# Nanobody design against an Anaeromyxobacter CheW-like protein

This site on the CheW-like domain-containing protein from Anaeromyxobacter poses a mixed chemical problem: a binder must cover a loop phenylalanine and nearby nonpolar patches while accommodating the acidic and basic side chains around them. Every structure and outcome here comes from computation, not measurement.

Target sequence: MAEPASGPAERAPGAAPAAARHVVFRAGGERFALPLEAVREVVVPQPPYARVPRAPAAVRGAMNLRGRVVAVVELAPLVGLPPDALGPGQGHLLVLDRDRRGLGVWVASVLGVEPLAPPREGAFEPGRLDRGVAEVRGAAVTVLDADVLEARAAALFRSA

Starting nanobody (VHH): QVQLQESGGGLVQAGGSLRLSCAASGYTFSISAMGWYRQAPGKEREFVAAIFTYGYINYADSVKGRFTISRDNAKNTVYLQMNSLKPEDTAVYYCAAQDADDPSKLYWGQGTQVTVSS

A model of the two together, with the target as the first chain:
């Protein structure tokens, strides 16, 4: 067999998917995960935030991250949960990687980076944020679709 | 607008193999996920396989171990390698692609017939 190319032949036939690394975190009283590759960096929020005119309450504002403007958006409302009760400098900001759009999702805490088994669900449905549930150290962790999450966060800025 | 074109369907004997392809084209290059559904006569369309960003792949239970999905991101093309085909795999196979900027929006192909004879 020739060496795998960066072309169309990517996976062994029928094999179970390998565990992939995920950032595991808490928001809205629940545990979630995002693919490590979807998260450009994890930072501590740096108040005070610049106001974002006419943005919904979930948009806490914008901050300067080494010369880039990054929006600070609460993750919990994006997943249908009540906002976390956090002070401005508490929690963590997960900066999403998609094309430097300047979106950070604000979460209560980051628990670490874990390899996760494939999610139990993965049906291909329009707008589905939930990729399924995995187990980390005996607790359920909901794996989120990073693209859908980023699109939902970006949509908050189009409502004005 | 994204357009999806399936190819590779046909008639095959049970135990045989087919490889389906689906190419996405148009100005929209923001495709976050691609996959396959199928619909047999008189039945509802059912999920077969999907490949997502960041390496996630999922299969319907009925095809696990027999079908393999793969994607060539440079060509915006998804493939479905179907091995050990059974008569119950007979269906029209539809390609689907998820818009990355509006994930509530799926694009659908016109379908390609797969017929597995006993």
């Amino acid at each position: 067999m020739a060496e795998p190319a960066s072309g169309p032949a990517e996976r062994a036939p029928g094999a179970a998917p390998a565990a992939a690394r995920h950032v595991v975190f808490r928001a809205g009283g629940e545990r979630f995960a995002l693919p490590l590759e979807a998260v450009r960096e994890v930072v501590v929020p740096q108040p005070p935030y610049a106001r974002v005119p006419r943005a919904p309450a979930a948009v806490r504002g914008a901050m300067n991250l080494r010369g880039r403007v990054v929006a600070v958006v609460e993750l919990a409302p994006l997943v249908g949960l009540p906002p976390d009760a956090l002070g401005p400098g508490q929690g963590h900001l997960l900066v999403l990687d998609r094309d430097r759009r300047g979106l950070g999702v604000w979460v209560a805490s980051v628990l670490g980076v874990e390899p996760l088994a494939p999610p139990r669900e993965g049906a291909f449905e329009p707008g589905r944020l939930d990729r399924g549930v995995a187990e980390v150290r005996g607790a359920a962790v909901t794996v989120l679709d990073a693209d859908v999450l980023e699109a939902r966060a970006a949509a908050l800025f189009r409502s004005a | 607008q994204v357009q999806l074109q399936e190819s590779g369907g046909g008639l095959v004997q049970a135990g045989g193999s087919l490889r389906l392809s689906c190419a996405a084209s148009g100005y929209t290059f923001s495709i976050s996920a691609m996959g396959w559904y199928r619909q047999a006569p008189g039945k509802e369309r059912e999920f077969v396989a999907a490949i997502f960003t960041y390496g996630y792949i999922n299969y319907a239970d009925s095809v696990k171990g027999r079908f393999t999905i793969s994607r060539d991101n440079a060509k915006n093309t998804v493939y479905l390698q179907m091995n050990s085909l059974k008569p119950e795999d007979t269906a029209v196979y539809y390609c689907a692609a998820q818009d990355a900027d509006d994930p509530s929006k799926l694009y659908w192909g016109q379908g390609t017939q797969v017929t597995v004879s006993s």

Numbering is sequential along each chain, not by an antibody scheme. Initially, binder A33, Y37, F47, A50, F52, A96, Q98 and L106 surround target F124, while binder Y54 and Y56 cover the surface around target P35. Each variant is made from, and compared with, the best design so far, called the incumbent.

1. G35L ranks far lower than the starting design. Binder G35, in CDR1, only grazes target F124, and the leucine variant cannot be placed reliably. Leucine probably takes up room that the target's ring needs.

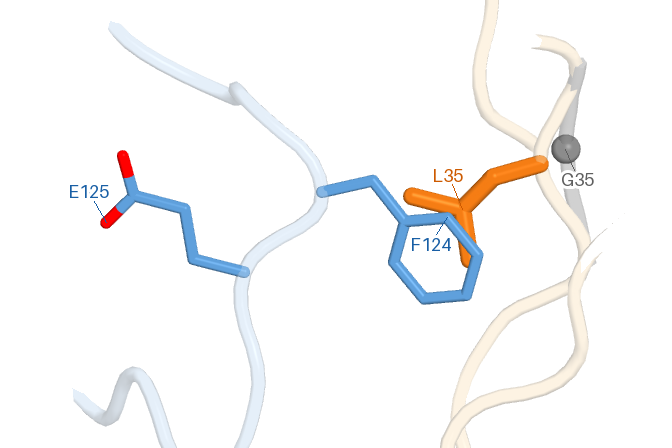
G35L is overlaid on the earlier pose near target F124 and E125, with the old side chain gray, the new one orange and target residues blue. Only one of the repeated predictions is pictured each time, with dashes for its possible hydrogen bonds; some don't hold up in repeat predictions, and the text doesn't count them.

2. S30N+A50G is predicted to be strongly deleterious. Binder S30 in CDR1 has no stable partner, whereas A50 in CDR2 rests against target F124. Removing that methyl group may loosen the pocket, but the changes come together and yield no dependable complex.

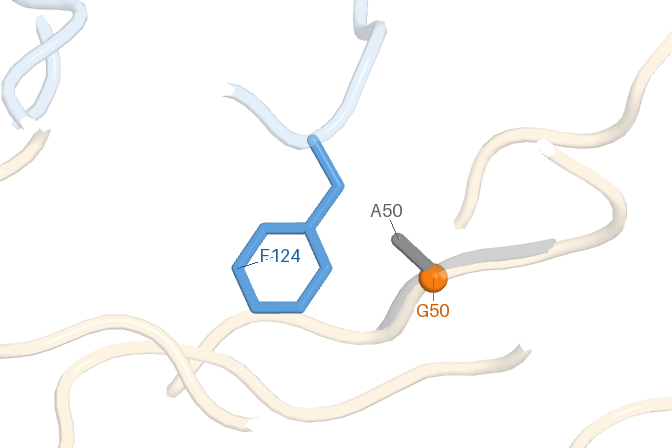
A50G is overlaid on the earlier pose beside target F124.

3. Y59D+A100R ranks higher and becomes the incumbent. In CDR2, D59 forms a salt bridge with target R120, where tyrosine had no lasting contact. In CDR3, A100 only brushed the target, but R100 pairs with target D99, although it also lies against the like-charged R98. Binder I57 now meets target R120 and binder N58 hydrogen-bonds to target R131, while binder A96 leaves F124. Charge pairing plausibly explains the gain, though neither change can be credited alone.

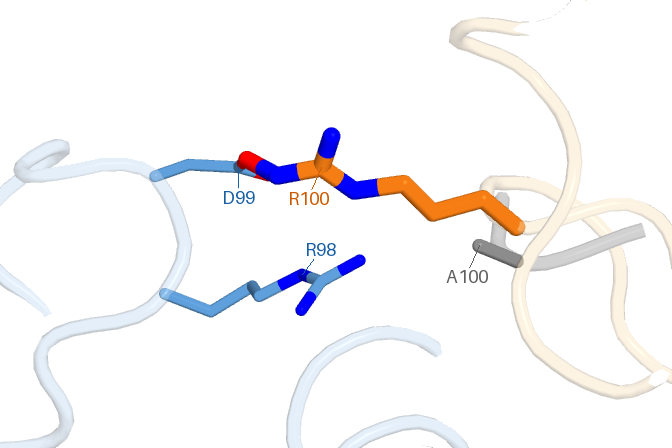
A100R is shown with target R98 and D99.

4. A50L+N58V ranks far below the incumbent. These CDR2 changes replace the alanine against target F124 and the asparagine bonded to target R131, and no reliable pose results. Crowding of the ring, loss of the hydrogen bond or both may be responsible.

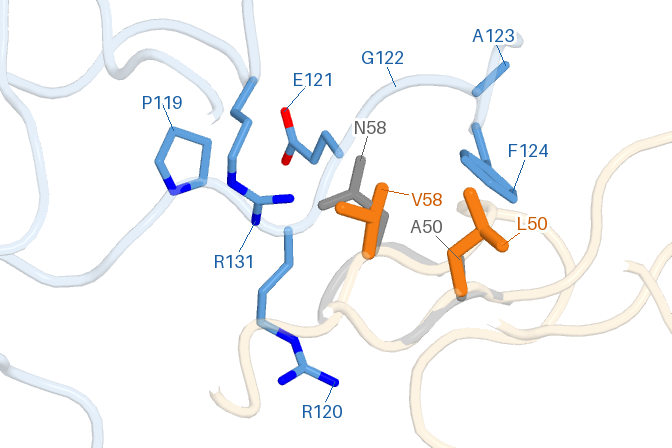
A50L+N58V is overlaid on the earlier pose with target P119 through F124 and R131.

5. S32P is predicted to be beneficial and is carried forward. Serine and proline both touch target D147 from CDR1, so the differences lie elsewhere. Binder N58 gains contact with target E121 and a hydrogen bond to the A123 backbone, and binder D59 bonds backbone to backbone with E121. Binder R100 also moves clear of target R98. Proline may restrain CDR1 in a shape that seats the binder better.

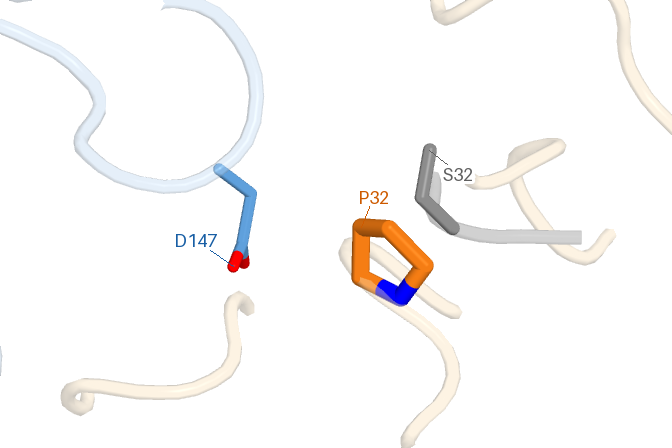
S32P is shown beside target D147.

6. R100Y ranks much lower. It removes the CDR3 charge that pairs with target D99, and the binder's placement becomes uncertain. A neutral ring apparently cannot stand in for that salt bridge.

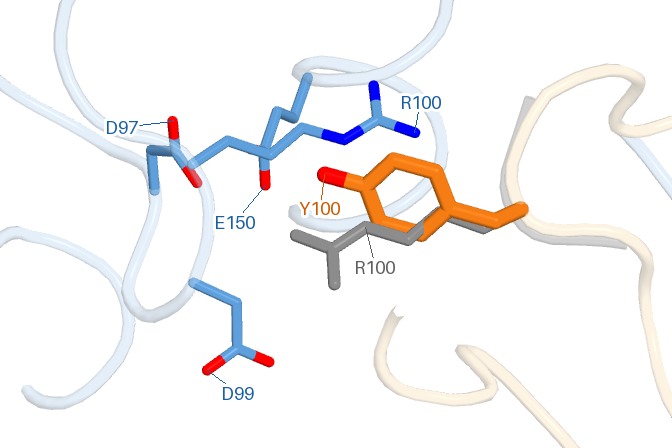
Binder R100Y is overlaid on the earlier pose near target D97, D99 and E150.

7. For F52W+Y54L, the prediction is strongly deleterious. In the incumbent's CDR2, F52 sits among target F124, R131 and D145, and Y54 spans target P35, E37, A38, R98 and A146. Tryptophan may be too bulky, or leucine too small, but there is no trustworthy pose to distinguish these explanations.

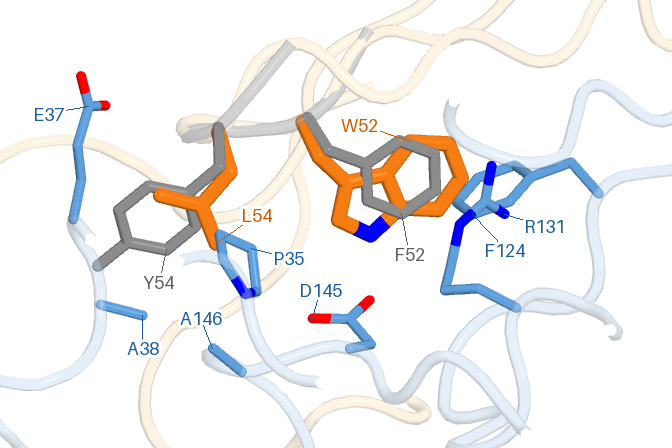
F52W+Y54L is overlaid on the earlier pose with target P35, E37, F124, R131 and D145.

8. N58S ranks far lower. The CDR2 asparagine hydrogen-bonds to target R131 and the A123 backbone, whereas serine bonds to the E121 backbone instead. The pose shifts, separating binder Y56 from target R131 and binder I57 from target R120. Serine seems to lack the reach and bonding geometry of the amide.

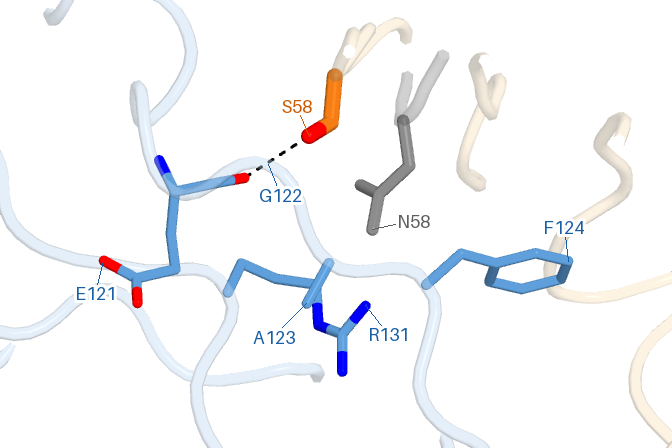
N58S is shown with target E121 through F124 and R131.

9. F52L+N58T also falls far down the ranking. Binder L52 keeps target R131 but loses F124 and D145. Binder T58 touches target E121 and F124 and bonds to the E121 backbone, giving up the bonds to A123 and R131. The resemblance to N58S implicates threonine, although losing the ring may add to the cost.

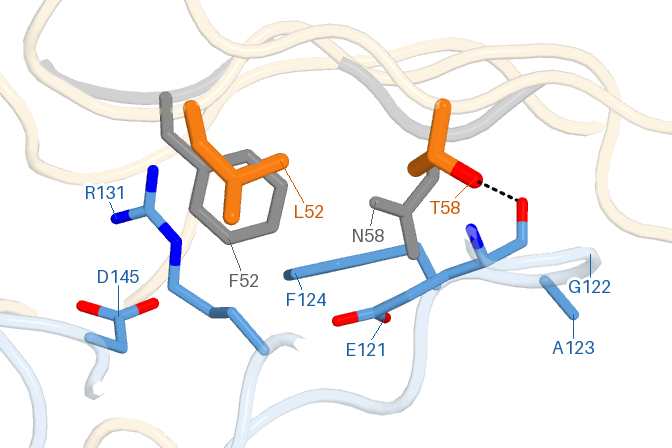
F52L+N58T is shown with target E121 through F124, R131 and D145.

10. Y56F+D59Y is predicted to be highly deleterious. Binder F56 keeps most of the tyrosine's packing but cannot hydrogen-bond to target H22. Binder Y59 loses the salt bridge to target R120 and the backbone bond to E121, which it now scarcely reaches. Binder I57 and N58 also lose their links to target R120 and R131, respectively. Packing alone seems a poor substitute for this polar network in CDR2.

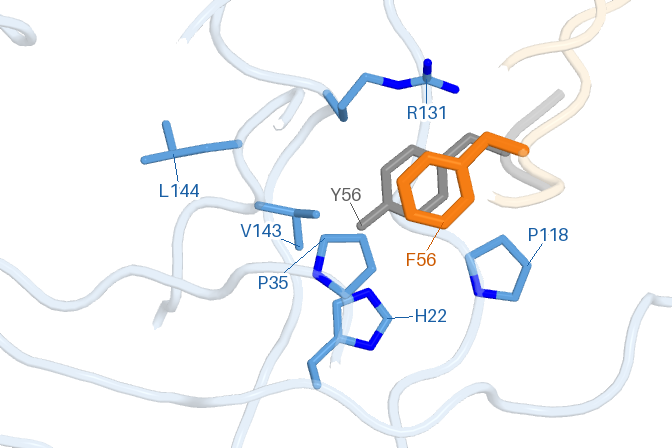
Y56F is shown with target H22, P35, P118, R131 and V143.

11. F52M+Y56F ranks far beneath the incumbent. It replaces the ring against target F124 with a flexible chain and removes the hydroxyl bonded to target H22. Either loss could matter, and no well-defined complex emerges.

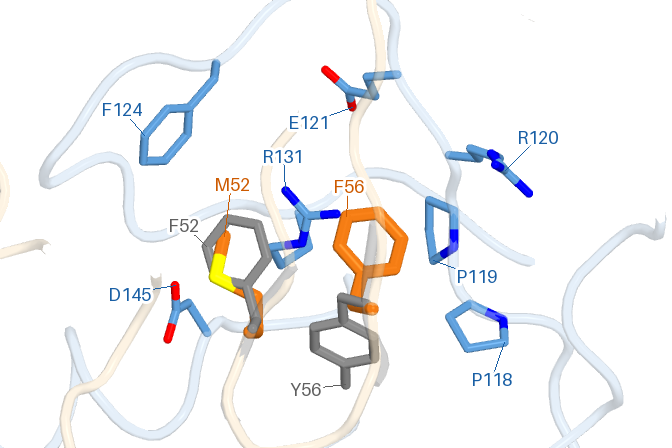
F52M+Y56F is overlaid on the earlier pose with target P118, F124, R131 and D145.

12. P32S+R100A ranks much lower. Binder S32 still touches target D147, but A100 cannot pair with target D99. The binder shifts and loses the N58 and D59 contacts that arrived with proline. New contacts, including those from binder Y37 and Q98 to target F124, do not compensate. The drop exceeds the earlier gain from S32P, suggesting that the arginine matters too.

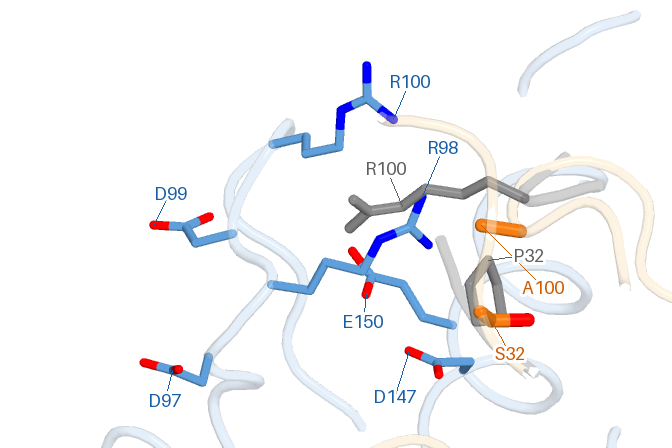
P32S+R100A is shown with target R98, D99, D147 and E150.

13. G55V+I57D is predicted to be strongly deleterious. In CDR2, G55 has no consistent target contact and I57 lies against target R120. Aspartate might seem to suit that arginine, yet the variant has no reliable pose. Lost packing or backbone strain from replacing glycine is possible, but the contacts do not settle it.

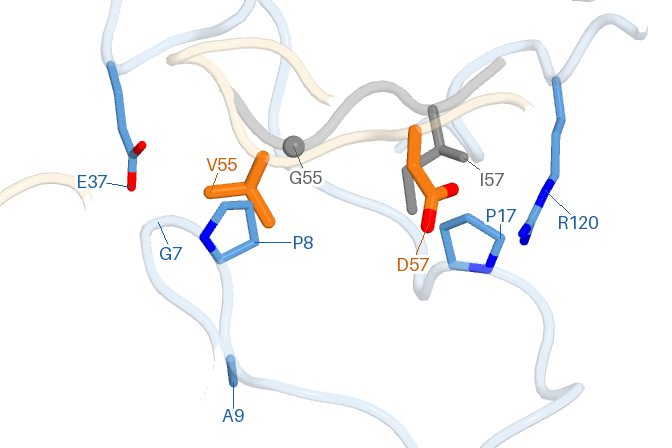
G55V+I57D is overlaid on the earlier pose near target P8, P17, E37 and R120.

14. Y54F+Y56F ranks far lower. Both CDR2 rings remain, but without their hydroxyls the binder cannot be positioned with confidence. At least one hydroxyl therefore appears important, plausibly the one linking binder Y56 to target H22.

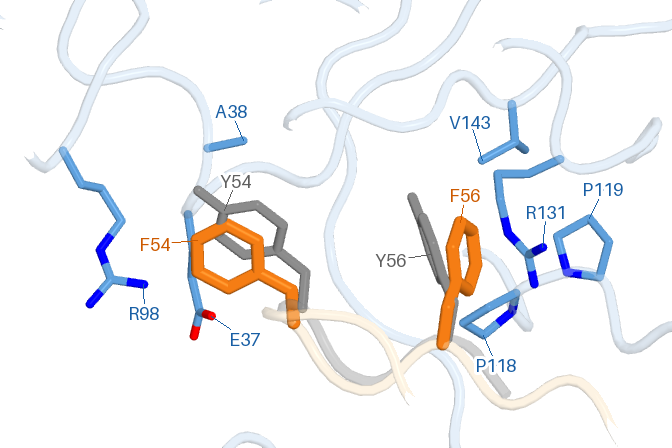
Y54F+Y56F is overlaid on the earlier pose with target E37, A38, R98, P118, R131 and V143.

15. F52Y+T53F ranks higher and takes over as the incumbent. In CDR2, Y52 keeps the contacts with target F124, R131 and D145, while F53 trades threonine's hydrogen bond to target D147 for packing against R98. Binder S30 gains a hydrogen bond to that arginine, and binder R100 now touches target R101. An aromatic face suits arginine's flat, charged group, which may explain the gain, but the changes are not tested separately.

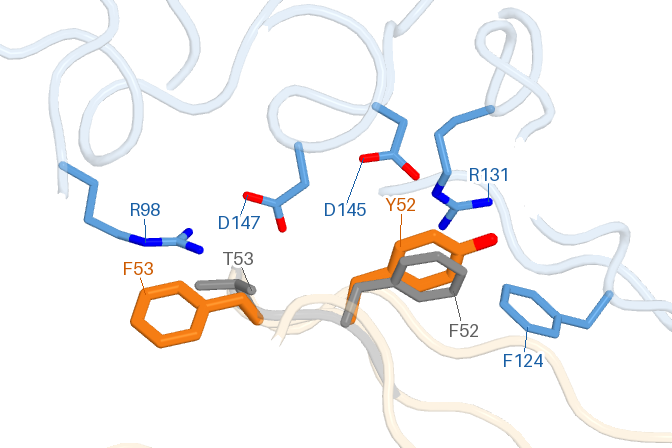
F52Y+T53F is shown with target R98, F124, R131, D145 and D147.

16. S30A+L106P is predicted to be severely deleterious. In the incumbent, S30 in CDR1 hydrogen-bonds to target R98 and D99, and L106 in CDR3 rests on target P126. Alanine lacks the hydroxyl and proline may distort CDR3, though the variant's pose is too uncertain to show either effect.

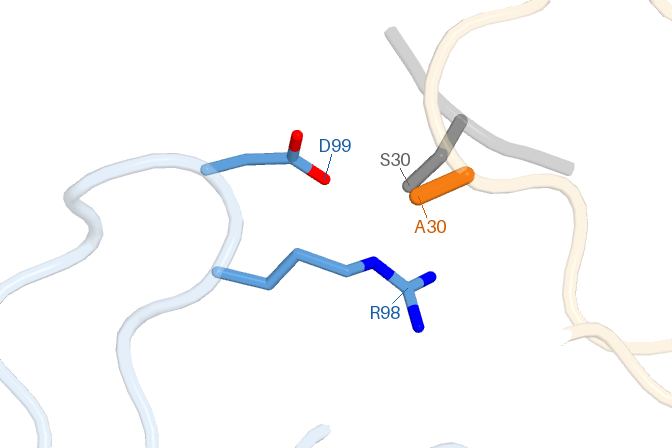
S30A is overlaid on the earlier pose beside target R98 and D99.

17. Y54S+P103V ranks far lower. Binder Y54 covers a broad patch and now hydrogen-bonds to target R98. In CDR3, P103 fits against target V148 and A151 and shares a backbone hydrogen bond with G127. No dependable pose remains, perhaps because serine leaves the patch uncovered or valine reshapes the loop.

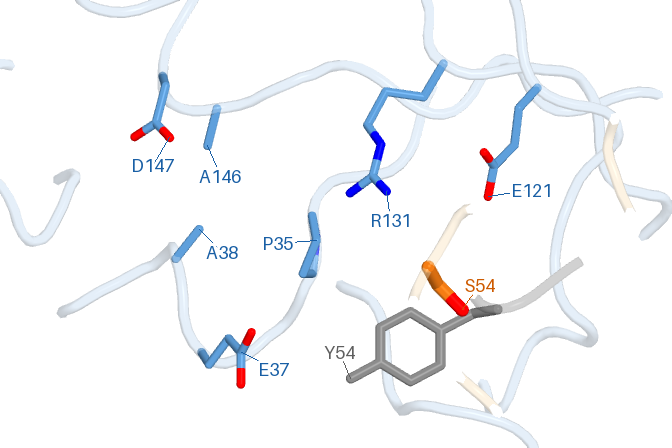
Y54S is shown with target P35, E37, A38 and A146.

The best design is variant 15, which carries S32P+F52Y+T53F+Y59D+A100R. It ranks far higher than the start, and its interface is predicted with confidence.

Final sequence: QVQLQESGGGLVQAGGSLRLSCAASGYTFSIPAMGWYRQAPGKEREFVAAIYFYGYINDADSVKGRFTISRDNAKNTVYLQMNSLKPEDTAVYYCAAQDRDDPSKLYWGQGTQVTVSS

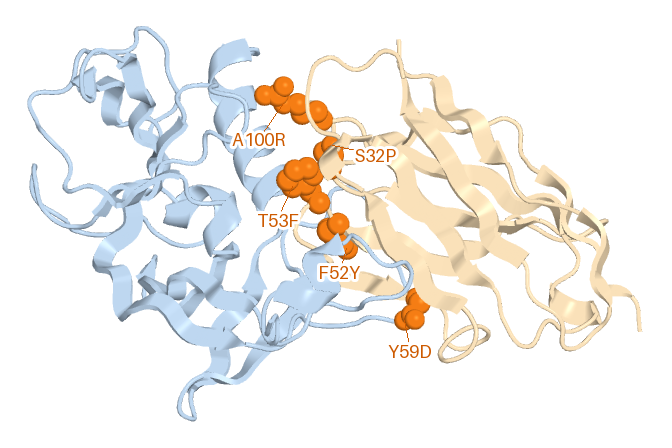
The final complex has the target in pale blue and the binder in pale orange, with side chains that differ from the start as orange spheres.

The predictions favor a close-fitting pocket for target F124, with small binder residues at 33, 35 and 50, phenylalanine at 47, and tyrosine or phenylalanine at 52. They favor tyrosines at binder 54 and 56 over the surface around target P35 and H22, and asparagine at 58 beside the target backbone from E121 to A123. Around this core, the preferred design pairs binder D59 with target R120 and binder R100 with target D99, and meets target R98 with binder S30 and F53. Proline is favored at binder 32, while binder P103 and L106 supply nonpolar contacts from CDR3.

The clearest changes to avoid, each tested alone, are leucine at 35, serine at 58 and tyrosine at 100. Paired changes also argue, less specifically, against resizing A50, putting tryptophan or a nonaromatic residue at 52, and stripping the hydroxyls from Y54 and Y56.